# Mutational analysis of a minibinder against a bacterial DUF4160 domain-containing protein

Target, a bacterial DUF4160 domain-containing protein: MPTILNINGFRFVIWPSDHEPPHVHVFKGKGEAKVYIGSGEMAPSFVLIHDLTKREARQIWDIVAEHQNQLLNAWEGIHGNLDN

Starting binder, 81 residues: NYPGAAGEEVLQEKEINGIIVNLLKITLSDGTEIYMVEFYPADDEGDEDITVNYLMIDDPEEFLQKTDAEIQKMVDDFLNQ

Predicted structure:
Amino acid sequence: MPTILNINGFRFVIWPSDHEPPHVHVFKGKGEAKVYIGSGEMAPSFVLIHDLTKREARQIWDIVAEHQNQLLNAWEGIHGNLDN
Amino acid sequence: NYPGAAGEEVLQEKEINGIIVNLLKITLSDGTEIYMVEFYPADDEGDEDITVNYLMIDDPEEFLQKTDAEIQKMVDDFLNQ
Repeated sequence: MPTILNINGFRFVIWPSDHEPPHVHVFKGKGEAKVYIGSGEMAPSFVLIHDLTKREARQIWDIVAEHQNQLLNAWEGIHGNLDN
Repeated sequence: NYPGAAGEEVLQEKEINGIIVNLLKITLSDGTEIYMVEFYPADDEGDEDITVNYLMIDDPEEFLQKTDAEIQKMVDDFLNQ
């Protein structure tokens, strides 16, 4: 399981079988989110949230936004290269 | 409300068998508009520690035409995965 980040009990995972747009899966306990990572001027956005609190959702969003470049680089390392 | 949203509009609000189900139009900070179905137990009106569920959908007009039974099935399928 390619865990990219583990912060505050949240595991951020990028699956090799996943497809565009770049996204990360986030797990904590029974809770799960799928988050489009965004890029540069594009903010992250949720595709789904299952069984998380609003506080946890805000924490996840903040972490993805803060680590956006790291997550995008990991996505590209798993699925291809960004040469630009 | 929805994290990172520049704007949020409730297009439909229902309560179905004790579950609040909202259809939301979310405007992201880059101006992109997306549609989310938000649902949570009706007796969980707390602001910070209630659990919530969000599911992005492509076709809000199709959702608006769903019956309560169809919405309940969608919610049950999502929660039982």

The site centres on target strand residues S45 to L52, flanked by Y36 and a helix bearing K54, R55, A57, R58 and W61. The binder's fourth strand pairs with this stretch through backbone hydrogen bonds, while its N-terminal loop and second helix pack alongside. All structures and binding outcomes here are computed rather than measured.

Mutations are always in the binder, and target residues are labelled as such. Each trial is built on and compared with the running best, initially the starting design.

## Trial 1: N to M at position 53, L to F at position 79

The predicted effect is strongly negative, and no reliable complex emerges. N53 normally hydrogen-bonds to the backbone of target D51, while L79 only grazes target H50. Methionine lacks the polar amide, a possible cause, though the two mutations cannot be separated.

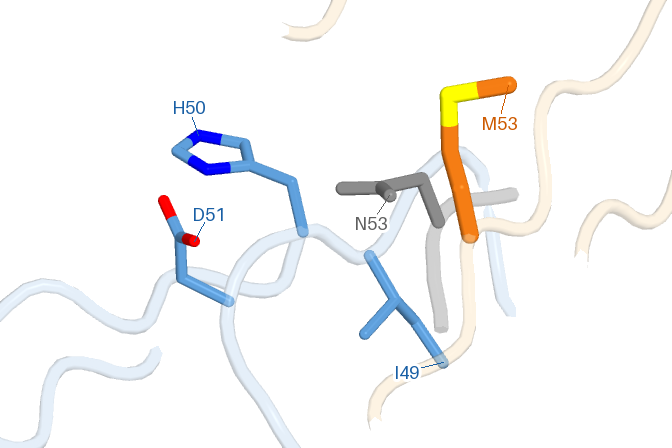
N to M at position 53 near target I49, H50 and D51, with the old side chain gray, the new one orange and target residues blue. Each close-up shows one of several predicted models, with close polar atoms joined by dashes; the description keeps to bonds found in a majority of the models.

## Trial 2: I to W at position 34, L to Q at position 79

This variant is predicted to bind more weakly. W34 packs against target Y36 and S45, where isoleucine had no stable contact, and Q79 remains marginal to target H50. The contacts do not explain the loss.

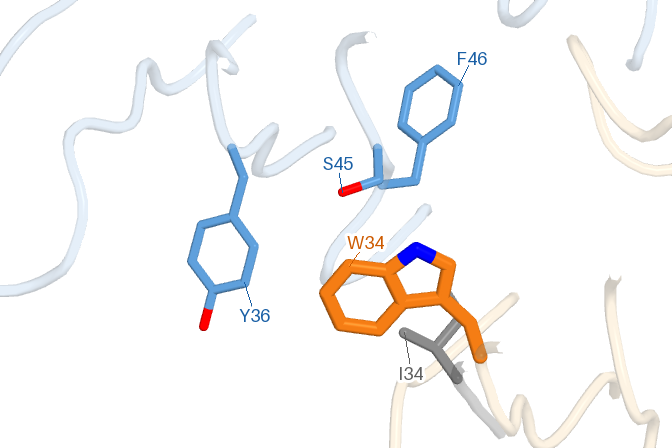
I to W at position 34, with target Y36, S45 and F46.

## Trial 3: L to E at position 28, E to S at 48, N to M at 53, L to M at 55

The modelled interface deteriorates sharply, leaving no dependable pose. L28 had packed on target S45, whereas E48 and L55 made only glancing contacts. The N53 amide is again removed, making it a suspect common to both collapses.

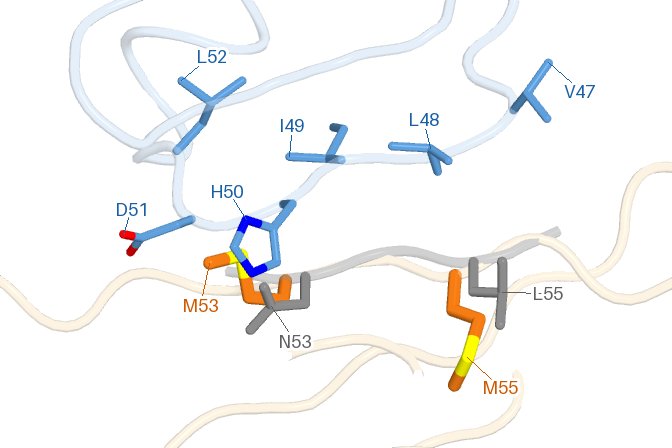
N to M at position 53 and L to M at 55, laid onto the earlier pose, with target V47 through L52.

## Trial 4: M to I at position 56, F to M at position 78

Predicted binding is much weaker, with the binder's placement uncertain. M56 had packed on target Y36 and V47, and F78 on target L48, I49 and H50. Both replacements are hydrophobic, which suggests that shape matters at one or both positions.

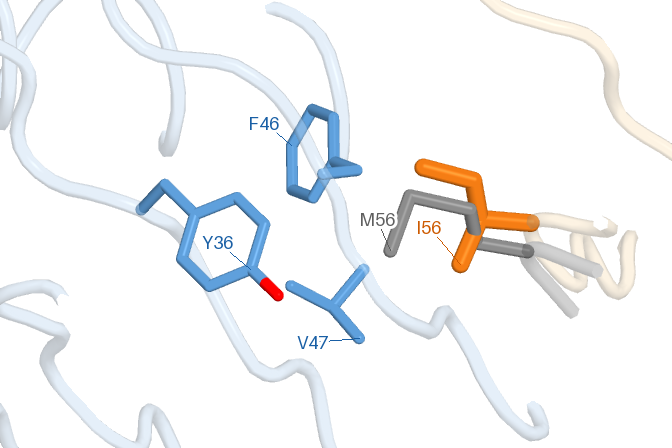
M to I at position 56, with target Y36, F46 and V47.

## Trial 5: Y to F at position 2, I to G at position 50

The modelled interaction gets stronger, and both mutations enter the running best. Without the hydroxyl, F2 gives up a hydrogen bond to the backbone of target F46 but packs on both F46 and target I49. G50, like isoleucine, only skims target L52 to K54. Better nonpolar packing or a more flexible loop could be responsible.

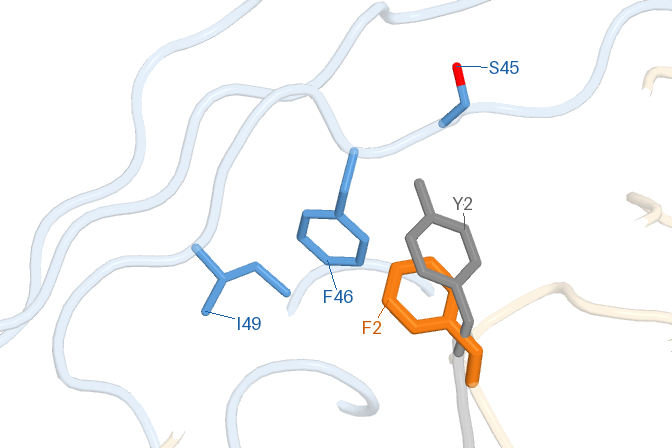
Y to F at position 2, with target S45, F46 and I49.

## Trial 6: F to V at position 2, N to P at 53, Y to W at 54, L to I at 79

The predicted effect is severely negative, and the complex cannot be modelled with confidence. Valine shrinks the side chain that covered target F46 and I49, and tryptophan enlarges another that lay on I49. Proline, lacking a backbone NH, may also distort the pairing strand.

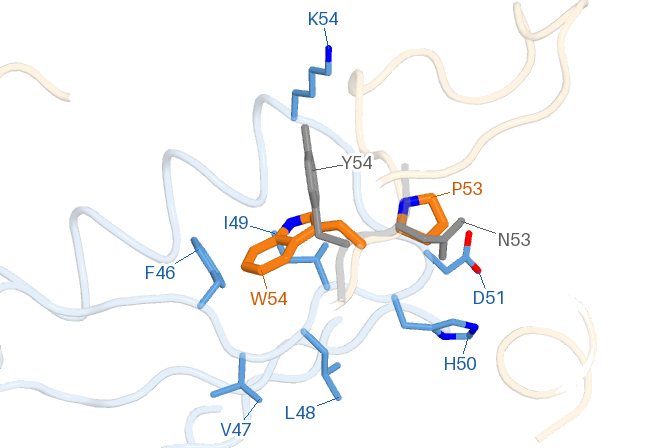
Y to W at position 54 and N to P at 53, laid onto the earlier pose, with target F46 through D51 and K54.

## Trial 7: I to V at position 34, D to S at position 49

Predicted binding is essentially unchanged, so the running best stays. Position 34 remains peripheral. S49 loses the salt bridge to target R55 and E48 loses a backbone hydrogen bond to it, while T51 gains a hydrogen bond to target D51. The salt bridge appears dispensable or compensated.

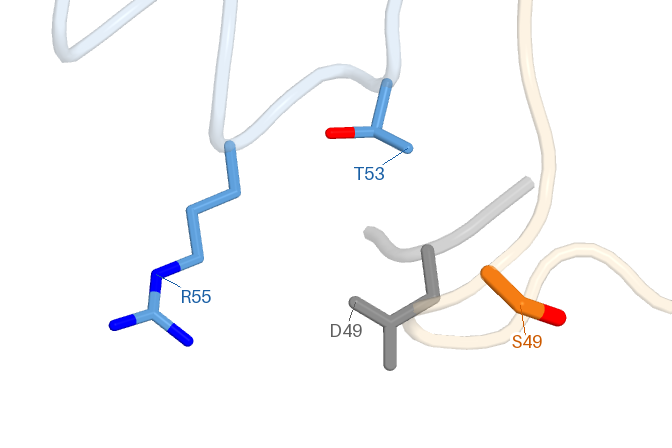
D to S at position 49, with target T53 and R55.

## Trial 8: V to W at position 52, L to F at position 79

The modelled interface deteriorates markedly. W52 keeps its backbone pairing with target L52 and adds packing on target I49, K54 and A57, but E48 loses its backbone bond to target R55. F79 still only brushes target H50. Tryptophan may crowd the neighbouring loop, or the cost may lie at position 79.

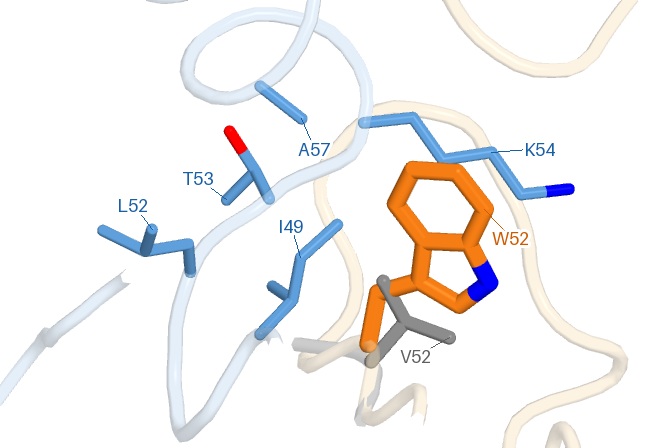
V to W at position 52, with target I49, L52, T53, K54 and A57.

## Trial 9: F to P at position 2, D to R at 49, L to V at 55, F to M at 78

This design is predicted to bind far more weakly. P2 retains little contact with target F46 and I49, and M78 little with target L48 and H50. R49 loses the salt bridge to target R55. New packing of V55 on target L48 apparently cannot offset these losses.

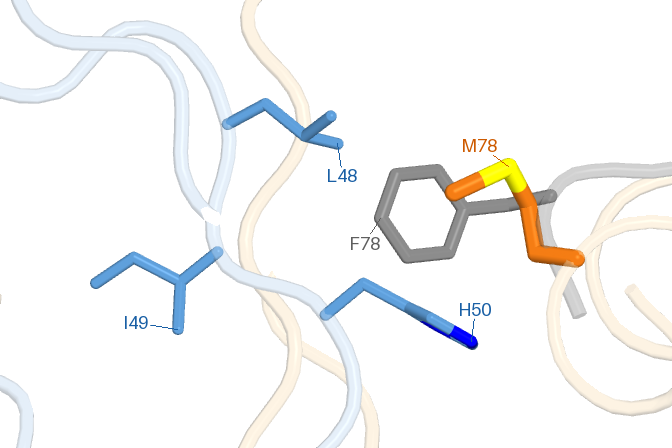
F to M at position 78, with target L48, I49 and H50.

## Trial 10: E to D at position 48, V to F at position 52

The modelled interaction gets weaker. F52 spreads over target I49, L52, T53, K54 and A57 and adds backbone pairing with target D51. The shorter D48 keeps the salt bridge to target R58 but loses backbone hydrogen bonds to target K54 and R55, which may outweigh that gain.

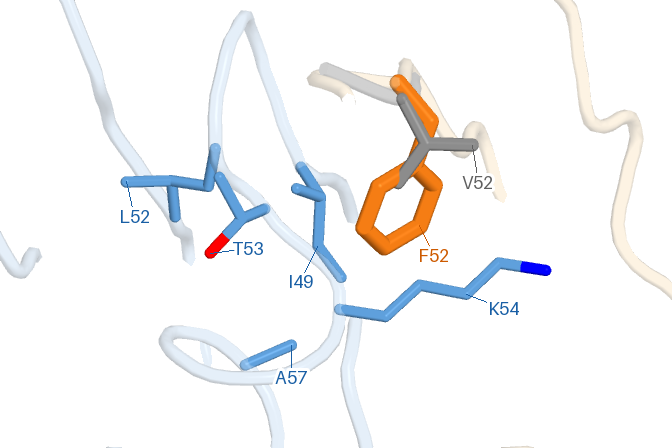
V to F at position 52, with target I49, L52, T53, K54 and A57.

## Trial 11: G to E at position 4, F to L at position 78

The predicted effect is large and negative. E4 packs on target F46 and W61, but P3 loses those same contacts and E48 its backbone bond to target R55. L78 hardly reaches target L48 and no longer packs on target H50, suggesting that leucine cannot cover what the aromatic ring did.

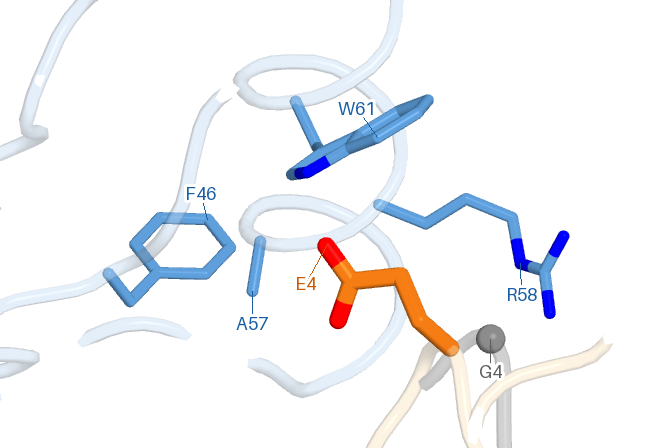
G to E at position 4, the old binder laid onto the new pose, with target F46, A57, R58 and W61.

## Trial 12: Y to L at position 54, M to R at position 56

The modelled interface improves, and the pair is carried forward. L54 preserves the backbone pairing and packing with target I49. R56 keeps methionine's contacts with target Y36 and V47, as its long aliphatic stem allows, and adds a hydrogen bond to target S45. Elsewhere, M36 packs on target F46, F78 on target I49, and G50 forms a backbone bond with target K54. The smaller leucine may let its neighbours settle closer.

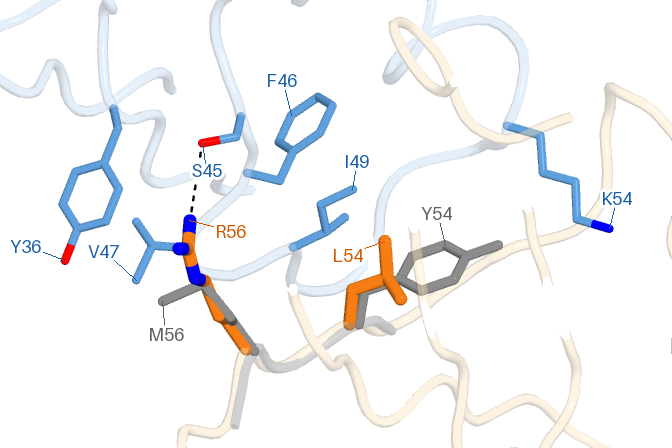
M to R at position 56 and Y to L at 54, with target Y36, S45, F46, V47, I49 and K54.

## Trial 13: F to Y at position 2, T to H at position 51

The predicted effect is neutral, and neither mutation is kept. H51 hydrogen-bonds to target D51 and extends threonine's packing to target L52 and T53, while Y2 loses the packing on target F46. Gain and loss may cancel.

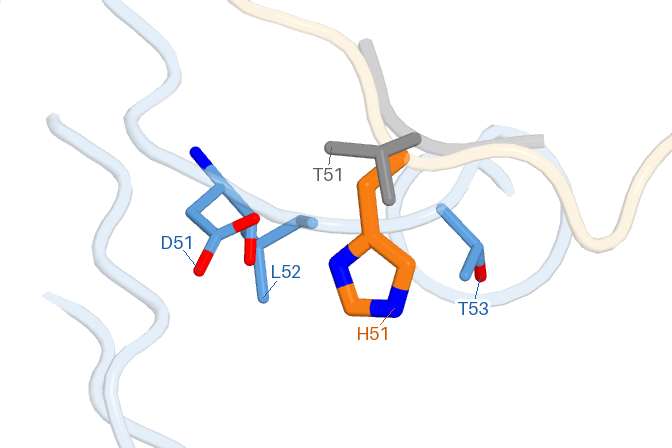
T to H at position 51, with target D51, L52 and T53.

## Trial 14: F to N at position 2, L to A at position 55

Weaker binding is predicted. N2 makes no persistent contact in place of the ring on target F46. A55 loses a light touch on target L48, and F78 stops packing on target L48 and I49, hinting that L55 helps support it.

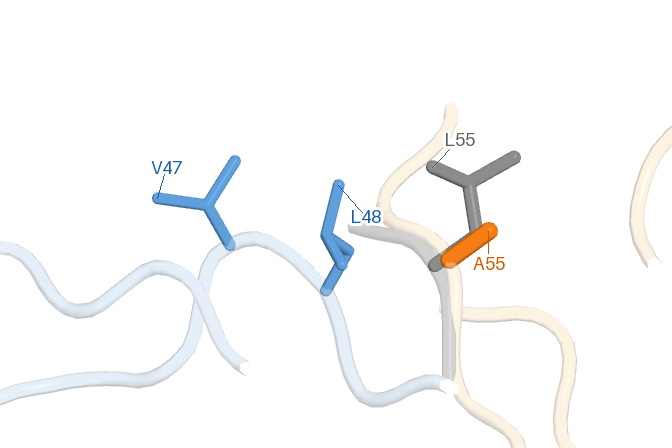
L to A at position 55, with target V47 and L48.

## Trial 15: S to K at position 29, D to S at 47, T to H at 51, V to F at 52

The variant is predicted to bind more tightly and becomes the running best, with all four mutations. H51 hydrogen-bonds to both the side chain and backbone of target D51. F52 covers target I49, L52, T53, K54 and A57, and E38 gains a salt bridge to K54, although G50 loses its backbone bond there. K29 and S47 make little or no contact. H51 and F52 each appeared earlier without a net gain, so their value probably depends on the accompanying residues.

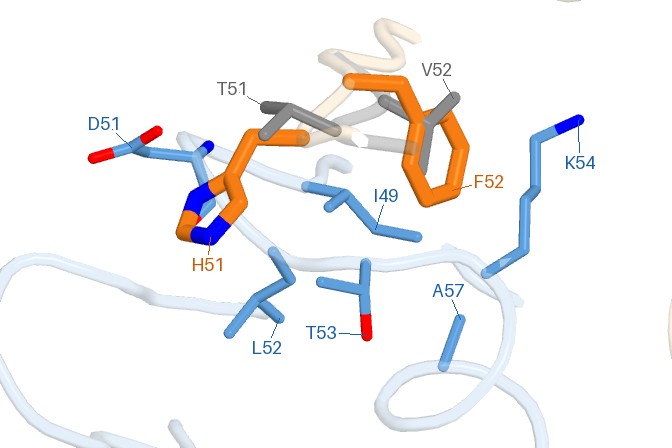
V to F at position 52 and T to H at 51, with target I49, D51, L52, T53, K54 and A57.

## Trial 16: F to R at position 2, G to A at 50, H to N at 51, L to Y at 55

The modelled interaction holds level, and the running best stands. N51 keeps one hydrogen bond to target D51, while A50 and Y55 remain marginal. R2 trades packing on target F46 for a like charge near target K54, and E48 loses its salt bridge to target R58, which instead bonds to the N1 backbone. The contacts do not fully explain this tolerance.

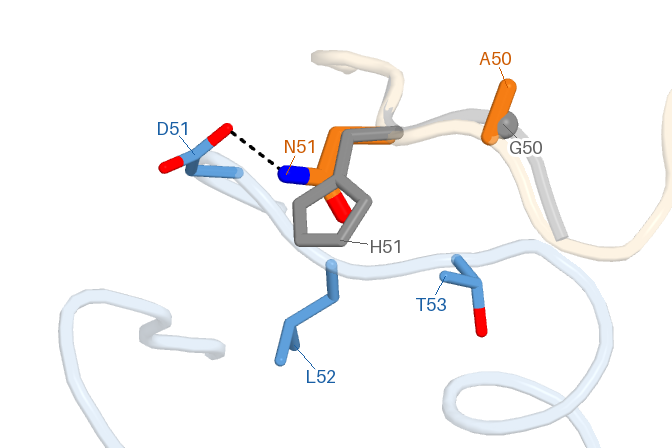
H to N at position 51 and G to A at 50, with target D51, L52 and T53.

## Trial 17: E to D at position 48, D to N at 49, N to R at 53, R to Y at 56

The modelled interface deteriorates substantially. D48 and N49 lose the salt bridges to target R58 and R55, though hydrogen bonds to that helix remain. R53 bonds to target H50 instead of the target D51 backbone, F78 leaves H50, and Y56 loses packing on target Y36. Any of these losses may contribute.

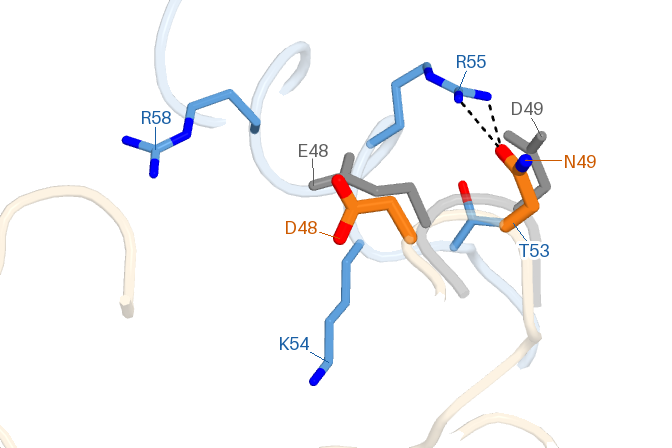
E to D at position 48 and D to N at 49, with target T53, K54, R55 and R58.

## Trial 18: L to F at position 54, L to Y at position 79

The predicted effect is negative. F54 pairs with and packs on target I49 as leucine did, and Y79 stays at the fringe of target H50. The unchanged contacts offer no explanation, although the result fits a preference for leucine at either position.

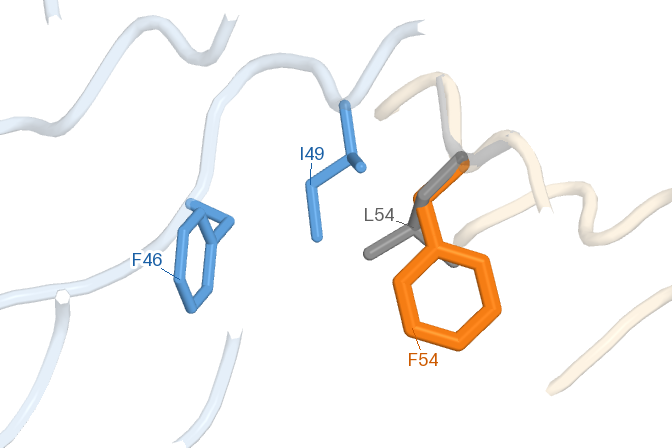
L to F at position 54, with target F46 and I49.

## Trial 19: G to F at position 4, F to Y at position 52

Predicted binding stays about the same, and neither mutation is adopted. F4 gains packing on target S45, F46 and W61. Y52 keeps the strand pairing but loses packing on target L52 and A57, while the E38 salt bridge and one H51 hydrogen bond disappear. These changes may balance.

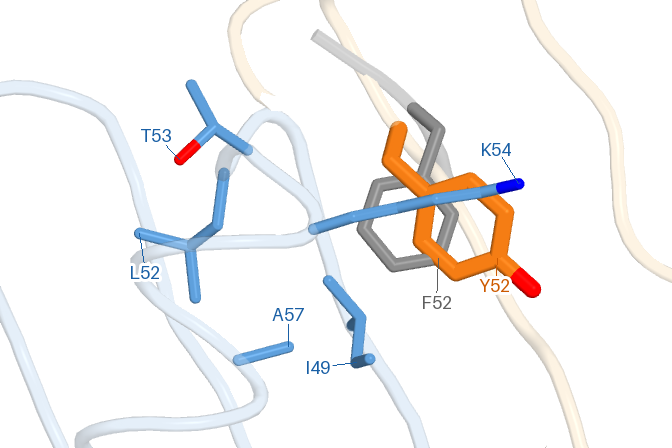
F to Y at position 52, with target I49, L52, T53, K54 and A57.

## The final design

The best design overall comes from trial 15 and also carries the mutations of trials 5 and 12. It is predicted to bind much more tightly than the start, with a confidently modelled interface.

Final binder: NFPGAAGEEVLQEKEINGIIVNLLKITLKDGTEIYMVEFYPADDEGSEDGHFNLLRIDDPEEFLQKTDAEIQKMVDDFLNQ

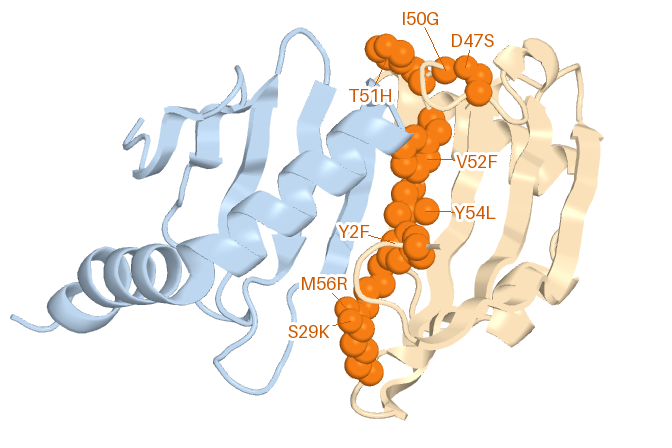
The final complex, with the target pale blue, the binder pale orange and side chains that differ from the start as orange spheres.

## What this target wants from a binder

The predictions favor a strand whose positions 52, 54 and 56 pair with the backbone of target D51 and L52, I49, and V47, respectively. The preferred side chains are phenylalanine at 52, reaching target I49 and A57, compact leucine at 54, and a long, unbranched residue such as arginine at 56, lying across target Y36 and V47. Histidine at 51 and asparagine at 53 supply hydrogen bonds to target D51.

Around the strand, the models favor F78 against target I49 and H50, F2 and M36 on target F46, and P3 on target R58 and W61. Acidic E38, E48 and D49 complement target K54, R58 and R55, although losing one of these salt bridges can be tolerated.

Because mutations always come in groups, the cautions rest on association. Every variant that replaces N53, F78 or L79, or shortens E48 to aspartate, is predicted to bind more weakly. So are those with tryptophan at 34, 52 or 54, or a small residue at 2. The predictions favor avoiding these changes and preserving the existing strand pairing and packing over simply adding bulk.